The target is the OB-fold nucleic acid binding domain protein, from Bacteria: MKKSDWLSAVLIILLAAGPLASQAQEKIISWEEAGNYIGREVVVEGTIVRTFNSGRACFLNFHPDYQRYLSLVILAADFLRFPPQPEQYFLNKKVRARGRVQLYRGRLEIILNSPAQITVTGEQPGSEKQGLKEVPETDRTIPSGAITEKVKEISWEEAAAHYGQTVWVRGAVVAANNTGKACFLNFHRNWKRYFTAVIFASDFDRFPGPPEKLYLNREVRIFGRVREYQGKPEIIVESPEQIEIIR
The starting binder is a nanobody, numbered sequentially along the chain shown: QVQLQESGGGLVQAGGSLRLSCAASGRTFRTFYMGWFRQAPGKEREFVATISLILGRTYYTDSVKGRFTISRDNAKNTVYLQMNSLKPDDTAVYYCAANGGSVTRFRRPEKIEYWGQGTQVTVSS

This is the structural model for those sequences.
Amino acid sequence: MKKSDWLSAVLIILLAAGPLASQAQEKIISWEEAGNYIGREVVVEGTIVRTFNSGRACFLNFHPDYQRYLSLVILAADFLRFPPQPEQYFLNKKVRARGRVQLYRGRLEIILNSPAQITVTGEQPGSEKQGLKEVPETDRTIPSGAITEKVKEISWEEAAAHYGQTVWVRGAVVAANNTGKACFLNFHRNWKRYFTAVIFASDFDRFPGPPEKLYLNREVRIFGRVREYQGKPEIIVESPEQIEIIR
Amino acid sequence: QVQLQESGGGLVQAGGSLRLSCAASGRTFRTFYMGWFRQAPGKEREFVATISLILGRTYYTDSVKGRFTISRDNAKNTVYLQMNSLKPDDTAVYYCAANGGSVTRFRRPEKIEYWGQGTQVTVSS
């Protein structure tokens, strides 16, 4: 119980005070200021720009440097209380989160054990749903006789030079955004400019699990025809056969 | 739109071999798996084998592992089932199947988008 003493002591203190979650008049601070409030219950505001779900905990981060800056943490015991796939649900959303700022193993954290602690107040501009358009059948068809062994591999940075070609596109998936209508696997945070792999909702059940969980933070290669959509390269992925996980 | 044409069925003695072929025709081809099901008299149609069209991975039901080999010829858009060491229990109508999904979906007959007409395989003792 020694590790849980830190979390249990914090939770016990909160439970002993009972209505700490009802302190609606608490000061709203920016996530950058959280280090000045260790040990205090606050409401932090910011946009979630990075997430990570270890299976034991889900981290919602306001900055890519999670070791320096505040994380919101959902423990696995509480996952079912939150929207499914909280690492995807909260990504790119502006939130207000209430809780005690604590230092755990050198990291600033607020533990979220109830969805009442976090409110989505807006989405970041440019994090709006990546467009879903009807894809013409010719854009979905893999040409007869396309032999994957002979198909060239390009980097995701090169994809815009290969419109109309069937290729393997290699890269690390740095963000995954599932809108319910489509899942977007992004290889750069500026998804409006750079290569994206798109999985439509009608194909989700072809995958052995949620596509955004399968591929996020993985190095992959994506097989398919590169199309131009709104000035950027995309591949429509209709099957897990089009994605090979490298590492 | 996709048509599947099977061939290679017939009568064979136990311990013998047969090779089934399935040629796919048509241009609107969204299927990433092709393979085989079989249906014995009085039984439900069951999965036998499938091959992924992009990665070349093969999958088999347990009762045929080591005896049956599925392969493909990309240039001919054709899938083959080499059936060796045939047993009377292998007697069935064999159906070529194609869908645009996954191995999980391919194992479910209700998820198959395209069926062949079937070819009879009879293994006599």
């Amino acid at each position: 119980m020694k590790k849980s003493d830190w979390l249990s002591a914090v939770l016990i203190i909160l439970l002993a005070a009972g209505p700490l979650a009802s302190q609606a008049q608490e000061k709203i601070i920016s996530w950058e200021e959280a280090g000045n409030y260790i040990g205090r219950e606050v409401v932090v505001e910011g946009t979630i720009v990075r997430t990570f779900n270890s299976g034991r905990a889900c981290f919602l981060n306001f900055h890519p440097d999670y070791q320096r800056y505040l994380s919101l943490v959902i423990l696995a015991a509480d996952f079912l209380r939150f929207p499914p796939q909280p690492e995807q649900y909260f990504l790119n959303k502006k939130v207000r989160a209430r809780g005690r700022v604590q230092l755990y193993r050198g990291r600033l954290e607020i533990i979220l054990n109830s969805p009442a602690q976090i409110t989505v107040t807006g989405e970041q501009p440019g994090s709006e749903k990546q467009g879903l358009k009807e894809v013409p059948e010719t854009d979905r068809t893999i040409p007869s006789g396309a032999i994957t062994e002979k198909v060239k591999e390009i980097s995701w940075e090169e994809a815009a030079a290969h419109y109309g070609q069937t290729v393997w596109v290699r890269g690390a998936v740095v963000a995954a955004n599932n809108t319910g209508k489509a899942c977007f696997l992004n290889f750069h945070r500026n998804w409006k400019r750079y290569f994206t792999a798109v999985i439509f909702a009608s194909d989700f059940d072809r995958f052995p699990g949620p596509p955004e969980k399968l591929y996020l933070n993985r190095e992959v290669r994506i097989f398919g025809r590169v199309r131009e959509y709104q000035g950027k390269p995309e591949i429509i992925v209709e099957s897990p056969e089009q994605i090979e996980i490298i590492r | 739109q996709v048509q599947l044409q099977e061939s290679g069925g017939g009568l064979v003695q136990a311990g013998g071999s047969l090779r089934l072929s399935c040629a796919a025709s048509g241009r609107t081809f969204r299927t990433f798996y092709m393979g085989w099901f079989r249906q014995a008299p009085g039984k439900e149609r069951e999965f036998v084998a499938t091959i992924s069209l992009i990665l070349g991975r093969t999958y088999y039901t347990d009762s045929v592992k080591g005896r049956f080999t599925i392969s493909r010829d990309n240039a001919k858009n054709t899938v083959y089932l080499q059936m060796n060491s045939l047993k009377p229990d292998d007697t069935a109508v064999y159906y070529c199947a194609a869908n645009g999904g996954s191995v999980t979906r391919f194992r479910r007959p209700e998820k198959i988008e395209y069926w062949g007409q079937g070819t009879q395989v009879t293994v006599s003792s």
Every structure and every effect on binding described here is computed, and none has been tested in the laboratory.

## F29P + Y33F + L55R

What happens when three mutations, F29P and Y33F in CDR1 and L55R in CDR2, enter the starting design together? F29 has no steady contact with the target. Y33 hydrogen-bonds to target E241 and lies against it, while L55 rests on target W168 and E241.

The triple mutant outperforms the starting design in silico and becomes the reference. R55 now forms a salt bridge with target E241, hydrogen-bonds to the backbone of E241 and I243, and touches E244. F33 keeps its contact with E241 but loses the hydrogen bond, and P29 reaches target E137. A positive side chain facing acidic residues probably helps, though the three mutations are not separated and the pose shifts.

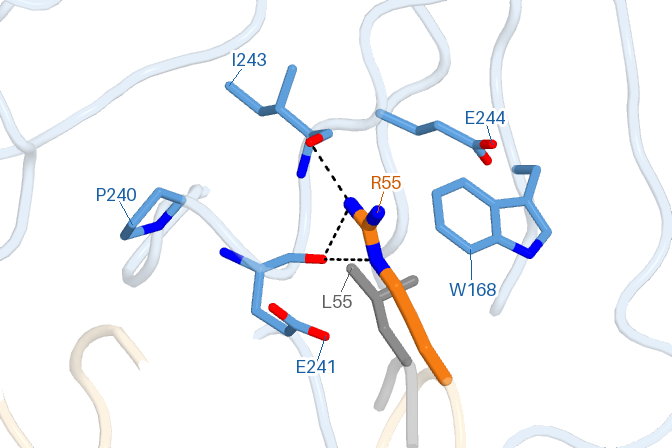
Close-up of L55R, with the old side chain in gray, the new one in orange and target residues W168, P240, E241, I243 and E244 in blue. Dashes in these pictures mark polar contacts in a single prediction; only those that persist from model to model count as bonds in the text.

## F32P

What if the large aromatic residue at CDR1 position 32 becomes a proline? In the reference, F32 touches target I142, E238, S239, E241 and Q242.

F32P is predicted to be helpful, and this mutant is the new reference. The gain comes despite a smaller footprint: P32 meets only target S239 and E241, and binder N74 lets go of target I147. R30 does pick up contact with E238, but the contacts alone don't explain the improvement.

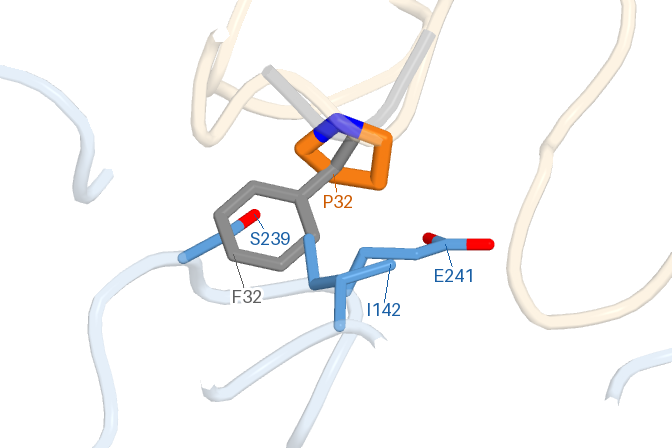
Close-up of F32P, the old binder laid onto the new pose, with target residues I142, S239 and E241.

## G101K

How does the CDR3 loop take a long, charged side chain at position 101? G101 only grazes target R206, S239 and P240.

The G101K mutant underperforms the reference in silico by a wide margin, so the reference stands. The model finds no reliable placement for the complex, which leaves no new contacts to interpret. One likely factor is a bulky positive side chain arriving close to target R206, which is also positive.

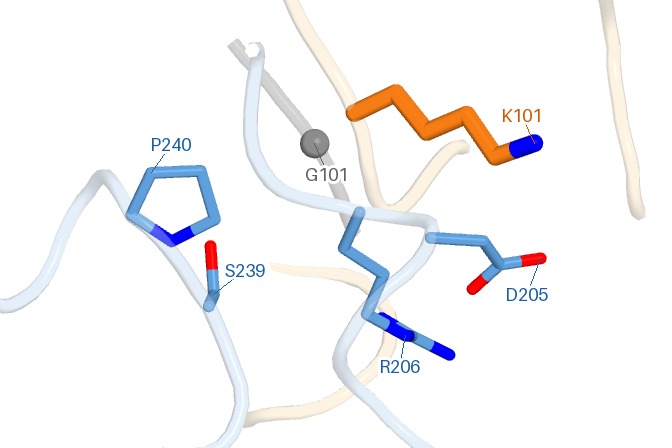
Close-up of G101K, with target residues D205, R206, S239 and P240.

## R30L

Does CDR1 position 30 do better with a charge or with a greasy side chain? R30 forms salt bridges with target D203 and E238, yet it also sits near the like-charged R206, to which its backbone hydrogen-bonds.

Leucine outperforms arginine here in silico, and the R30L mutant becomes the reference. L30 lies against target E238 and Q242, and its backbone hydrogen-bonds to R206 and E238. Two salt bridges are gone, but so is the crowding of positive charges, which may be what tips the balance. The pose also shifts.

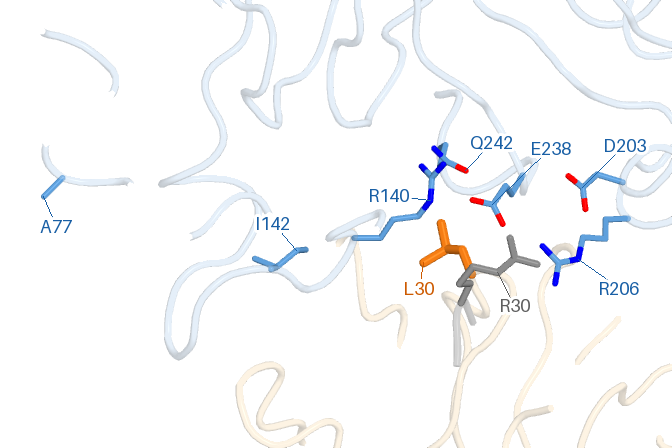
Close-up of R30L, with target residues A77, R140, I142, D203, R206, E238 and Q242.

## F33S

What does the ring at CDR1 position 33 contribute? F33 rests against target E241, and F33S replaces it with a small polar side chain.

The mutation is predicted to be harmful, and the reference is unchanged. S33 hardly reaches E241, and binder R55 loses some of its contact with the same residue. Serine is probably too small to fill the space the ring occupied.

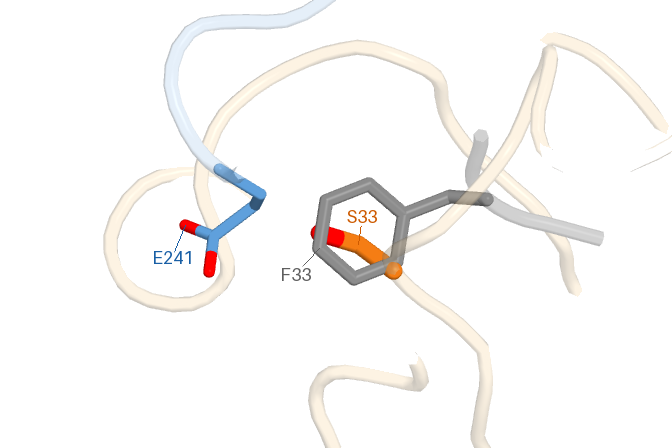
Close-up of F33S, with target residue E241.

## T28Y + N99D

What do T28Y, in CDR1, and N99D, in CDR3, do as a pair? Neither T28 nor N99 holds a steady contact with the target.

The double mutant outperforms the reference in silico and takes its place. Y28 now lies against target R140 and hydrogen-bonds to its backbone, whereas D99 still touches nothing steadily. The contacts therefore point towards tyrosine, which offers both a ring and a polar group, but the pair was not split, so the credit remains shared.

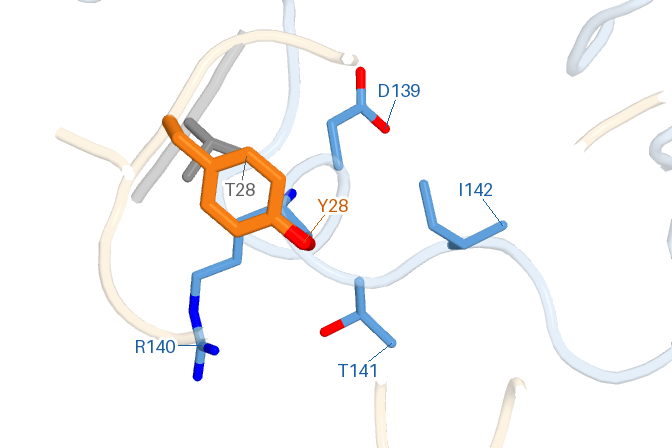
Close-up of T28Y, the old binder laid onto the new pose, with target residues D139, R140, T141 and I142.

## F33S, with Y28 and D99 in place

Does serine at position 33 fare differently now that the reference carries Y28 and D99? F33 still rests against target E241.

Again F33S is predicted to be harmful, and the reference holds. S33 barely meets E241. The pose shifts and binder I54 gains contact with target I147, but that evidently does not make up the difference. Loss of the ring's bulk remains the simplest explanation.

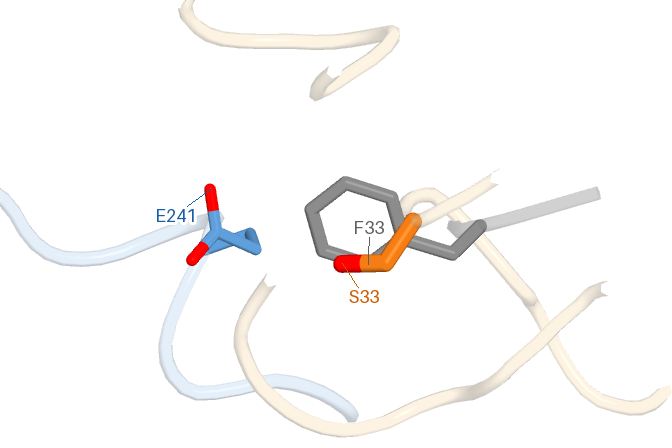
Close-up of F33S in the newer reference, with target residue E241.

## I54V + G101A

How much do two small changes matter, I54V in CDR2 and G101A in CDR3? I54 nestles among target W168, F223, E241 and Q242, while G101 just brushes R206, S239 and P240.

This mutant underperforms the reference in silico by a large margin, and is set aside. V54 keeps W168, F223 and E241 but loses Q242; A101 rests against R206. The pose shifts. Valine's smaller side chain may fill the site less well, but the pairing leaves open which mutation does the damage.

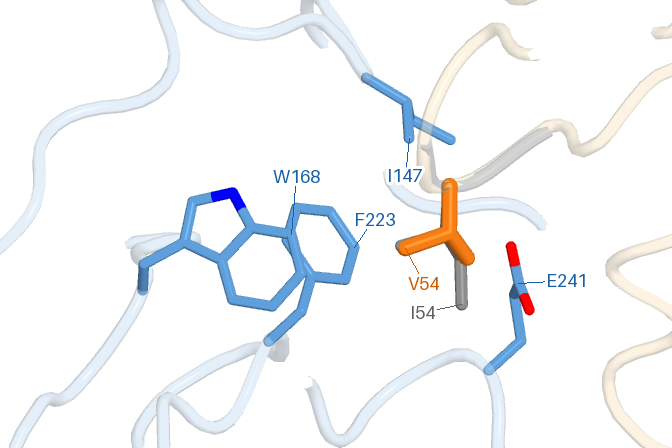
Close-up of I54V, the old binder laid onto the new pose, with target residues I147, W168, F223 and E241.

## Y28F + L53N

What if Y28 keeps its ring but loses its hydroxyl, while L53 in CDR2 turns polar? Y28 touches target R140 and hydrogen-bonds to its backbone; L53 has only faint contact with target I142 and I147.

Y28F + L53N is predicted to be strongly harmful, so the reference stays. F28 has only weak contact with target F52, Y66 and R140, and N53 only with A146. As the pose shifts, L30 also loses its holds on R206, E238 and Q242. Phenylalanine cannot replace the lost side-chain hydrogen bond, a plausible part of the cost, though L53N may contribute too.

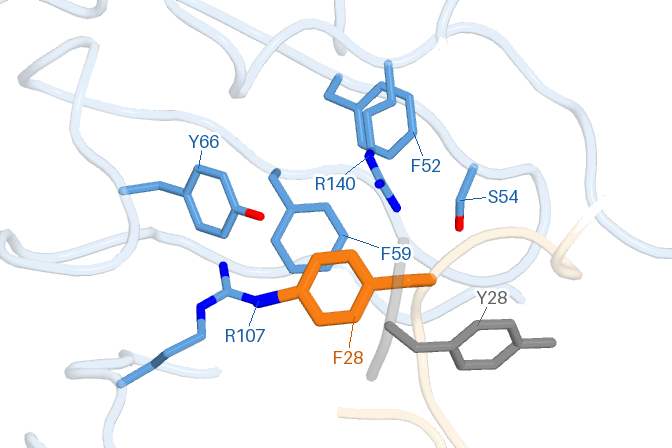
Close-up of Y28F, the old binder laid onto the new pose, with target residues F52, S54, F59, Y66, R107 and R140.

## Y28T + F33Y

And if both CDR1 positions return to their starting residues? Y28 holds target R140, and F33 rests against target E241.

The mutant falls far behind the reference in silico, and is not kept. Y33 regains a hydrogen bond to E241, but T28 has no steady contact and the pose shifts. The missing contact with R140 is a reasonable suspect; the two mutations were not tested apart.

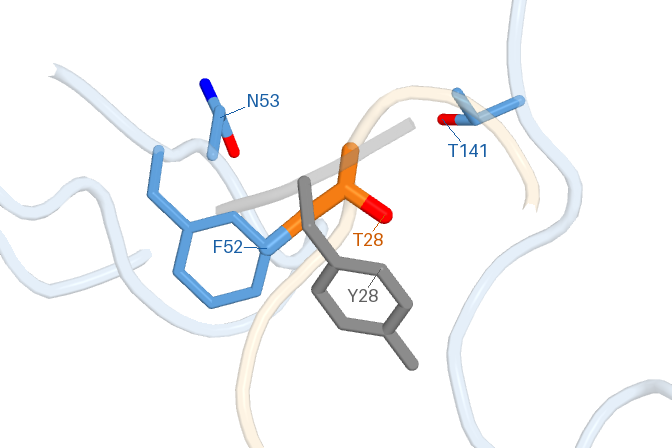
Close-up of Y28T, the old binder laid onto the new pose, with target residues F52, N53 and T141.

## L30F

Would a larger nonpolar side chain suit position 30? L30 touches target I142, E238 and Q242, and its backbone hydrogen-bonds to R206 and E238.

L30F is predicted to be harmless: it performs about the same, and the reference is retained. F30 touches target A77, E238 and Q242 and keeps the backbone bond to R206. With the shifted pose, binder R27 reaches L75 and Y104, and the backbone of G26 bonds to N113. Both side chains are nonpolar, which may be why the site accepts either.

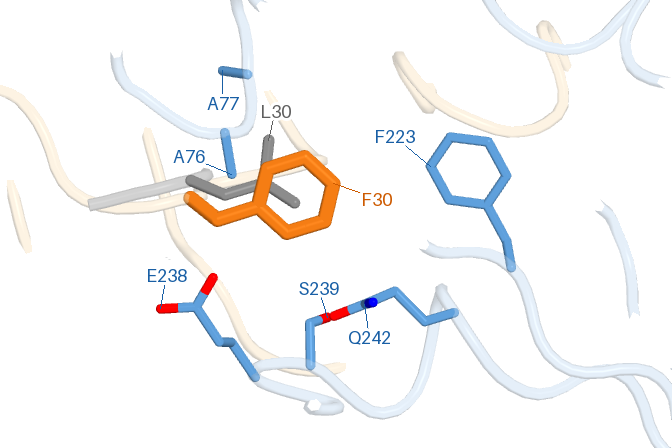
Close-up of L30F, the old binder laid onto the new pose, with target residues A76, A77, F223, E238, S239 and Q242.

## I54T

What does a polar side chain do at CDR2 position 54? I54 sits against target W168, F223, E241 and Q242.

The I54T mutant underperforms the reference in silico by a wide margin, leaving the reference as it was. Backbone hydrogen bonding to target T148 is present, but the contacts with W168 and F223 vanish, and R55 loses E244. Threonine is probably too polar for a spot lined by two aromatic residues.

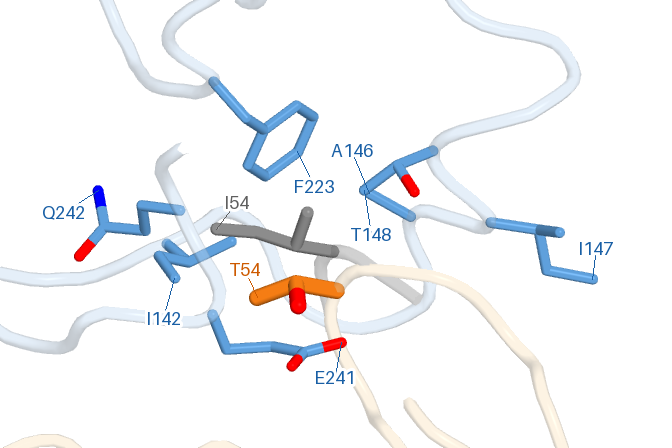
Close-up of I54T, with target residues I142, A146, I147, T148, F223, E241 and Q242.

## P29T + R105Y + Y114Q

What follows from changing P29 in CDR1 together with R105 and Y114 in CDR3? P29 only skims target R206 and E238, R105 hydrogen-bonds to the backbone of D205, and Y114 has no steady contact.

The triple mutant is predicted to be strongly harmful, and the reference remains. Y105 lies against target R206 and P208, T29 and Q114 add little, and L53 and I54 gain contacts as the pose shifts. Losing a positive charge beside acidic D205 may matter, but no single mutation can be blamed.

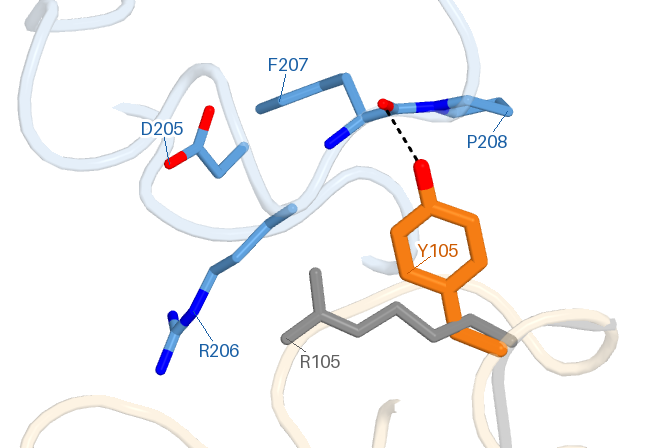
Close-up of R105Y, the old binder laid onto the new pose, with target residues D205, R206, F207 and P208.

## G100Y

Can CDR3 position 100 use a large aromatic side chain? The backbone of G100 hydrogen-bonds to target S239.

G100Y underperforms the reference in silico by a large margin. Y100 keeps that backbone bond and adds contacts with target R56 and R206, yet the pose shifts and L30 loses R206, E238 and Q242. The likeliest reading is that so bulky a side chain disturbs the fit elsewhere.

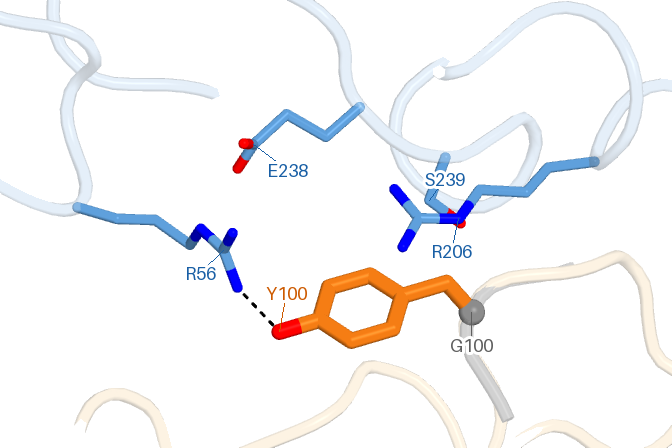
Close-up of G100Y, the old binder laid onto the new pose, with target residues R56, R206, E238 and S239.

## The final design

Which design finishes as the best? It is the T28Y + N99D mutant, which also carries P29, L30, P32, F33 and R55, and it is predicted to far outperform the starting design: QVQLQESGGGLVQAGGSLRLSCAASGRYPLTPFMGWFRQAPGKEREFVATISLIRGRTYYTDSVKGRFTISRDNAKNTVYLQMNSLKPDDTAVYYCAADGGSVTRFRRPEKIEYWGQGTQVTVSS

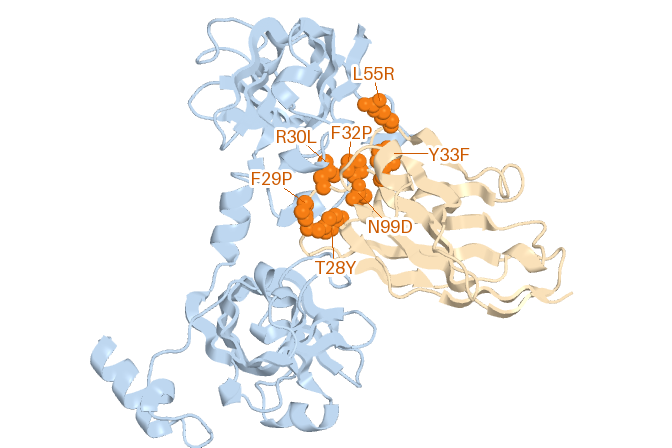
The whole final complex, target in pale blue and binder in pale orange, with side chains that differ from the start shown as orange spheres.

## What this target wants

What should a binder bring to this surface? The predictions favor a nonpolar side chain at position 30, where leucine and phenylalanine do equally well, and an isoleucine at 54, against target W168 and F223. Threonine there does badly alone, and valine does badly alongside G101A. Position 33 wants an aromatic ring against E241: serine loses twice, while tyrosine versus phenylalanine was never tested alone.

Arginine at 55 suits acidic E241, and tyrosine at 28 suits R140, though both arrived with other mutations. Proline at 32 is favored over phenylalanine for reasons the contacts don't reveal. S52 with E241, and E113 with R206, also carry modeled contacts but were never varied; R105, beside D205, was changed only in a group.

The predictions advise against a bulky side chain at glycine 100 or a long charged one at glycine 101. They also caution that added contacts do not guarantee better predicted binding if the pose shifts and others are lost.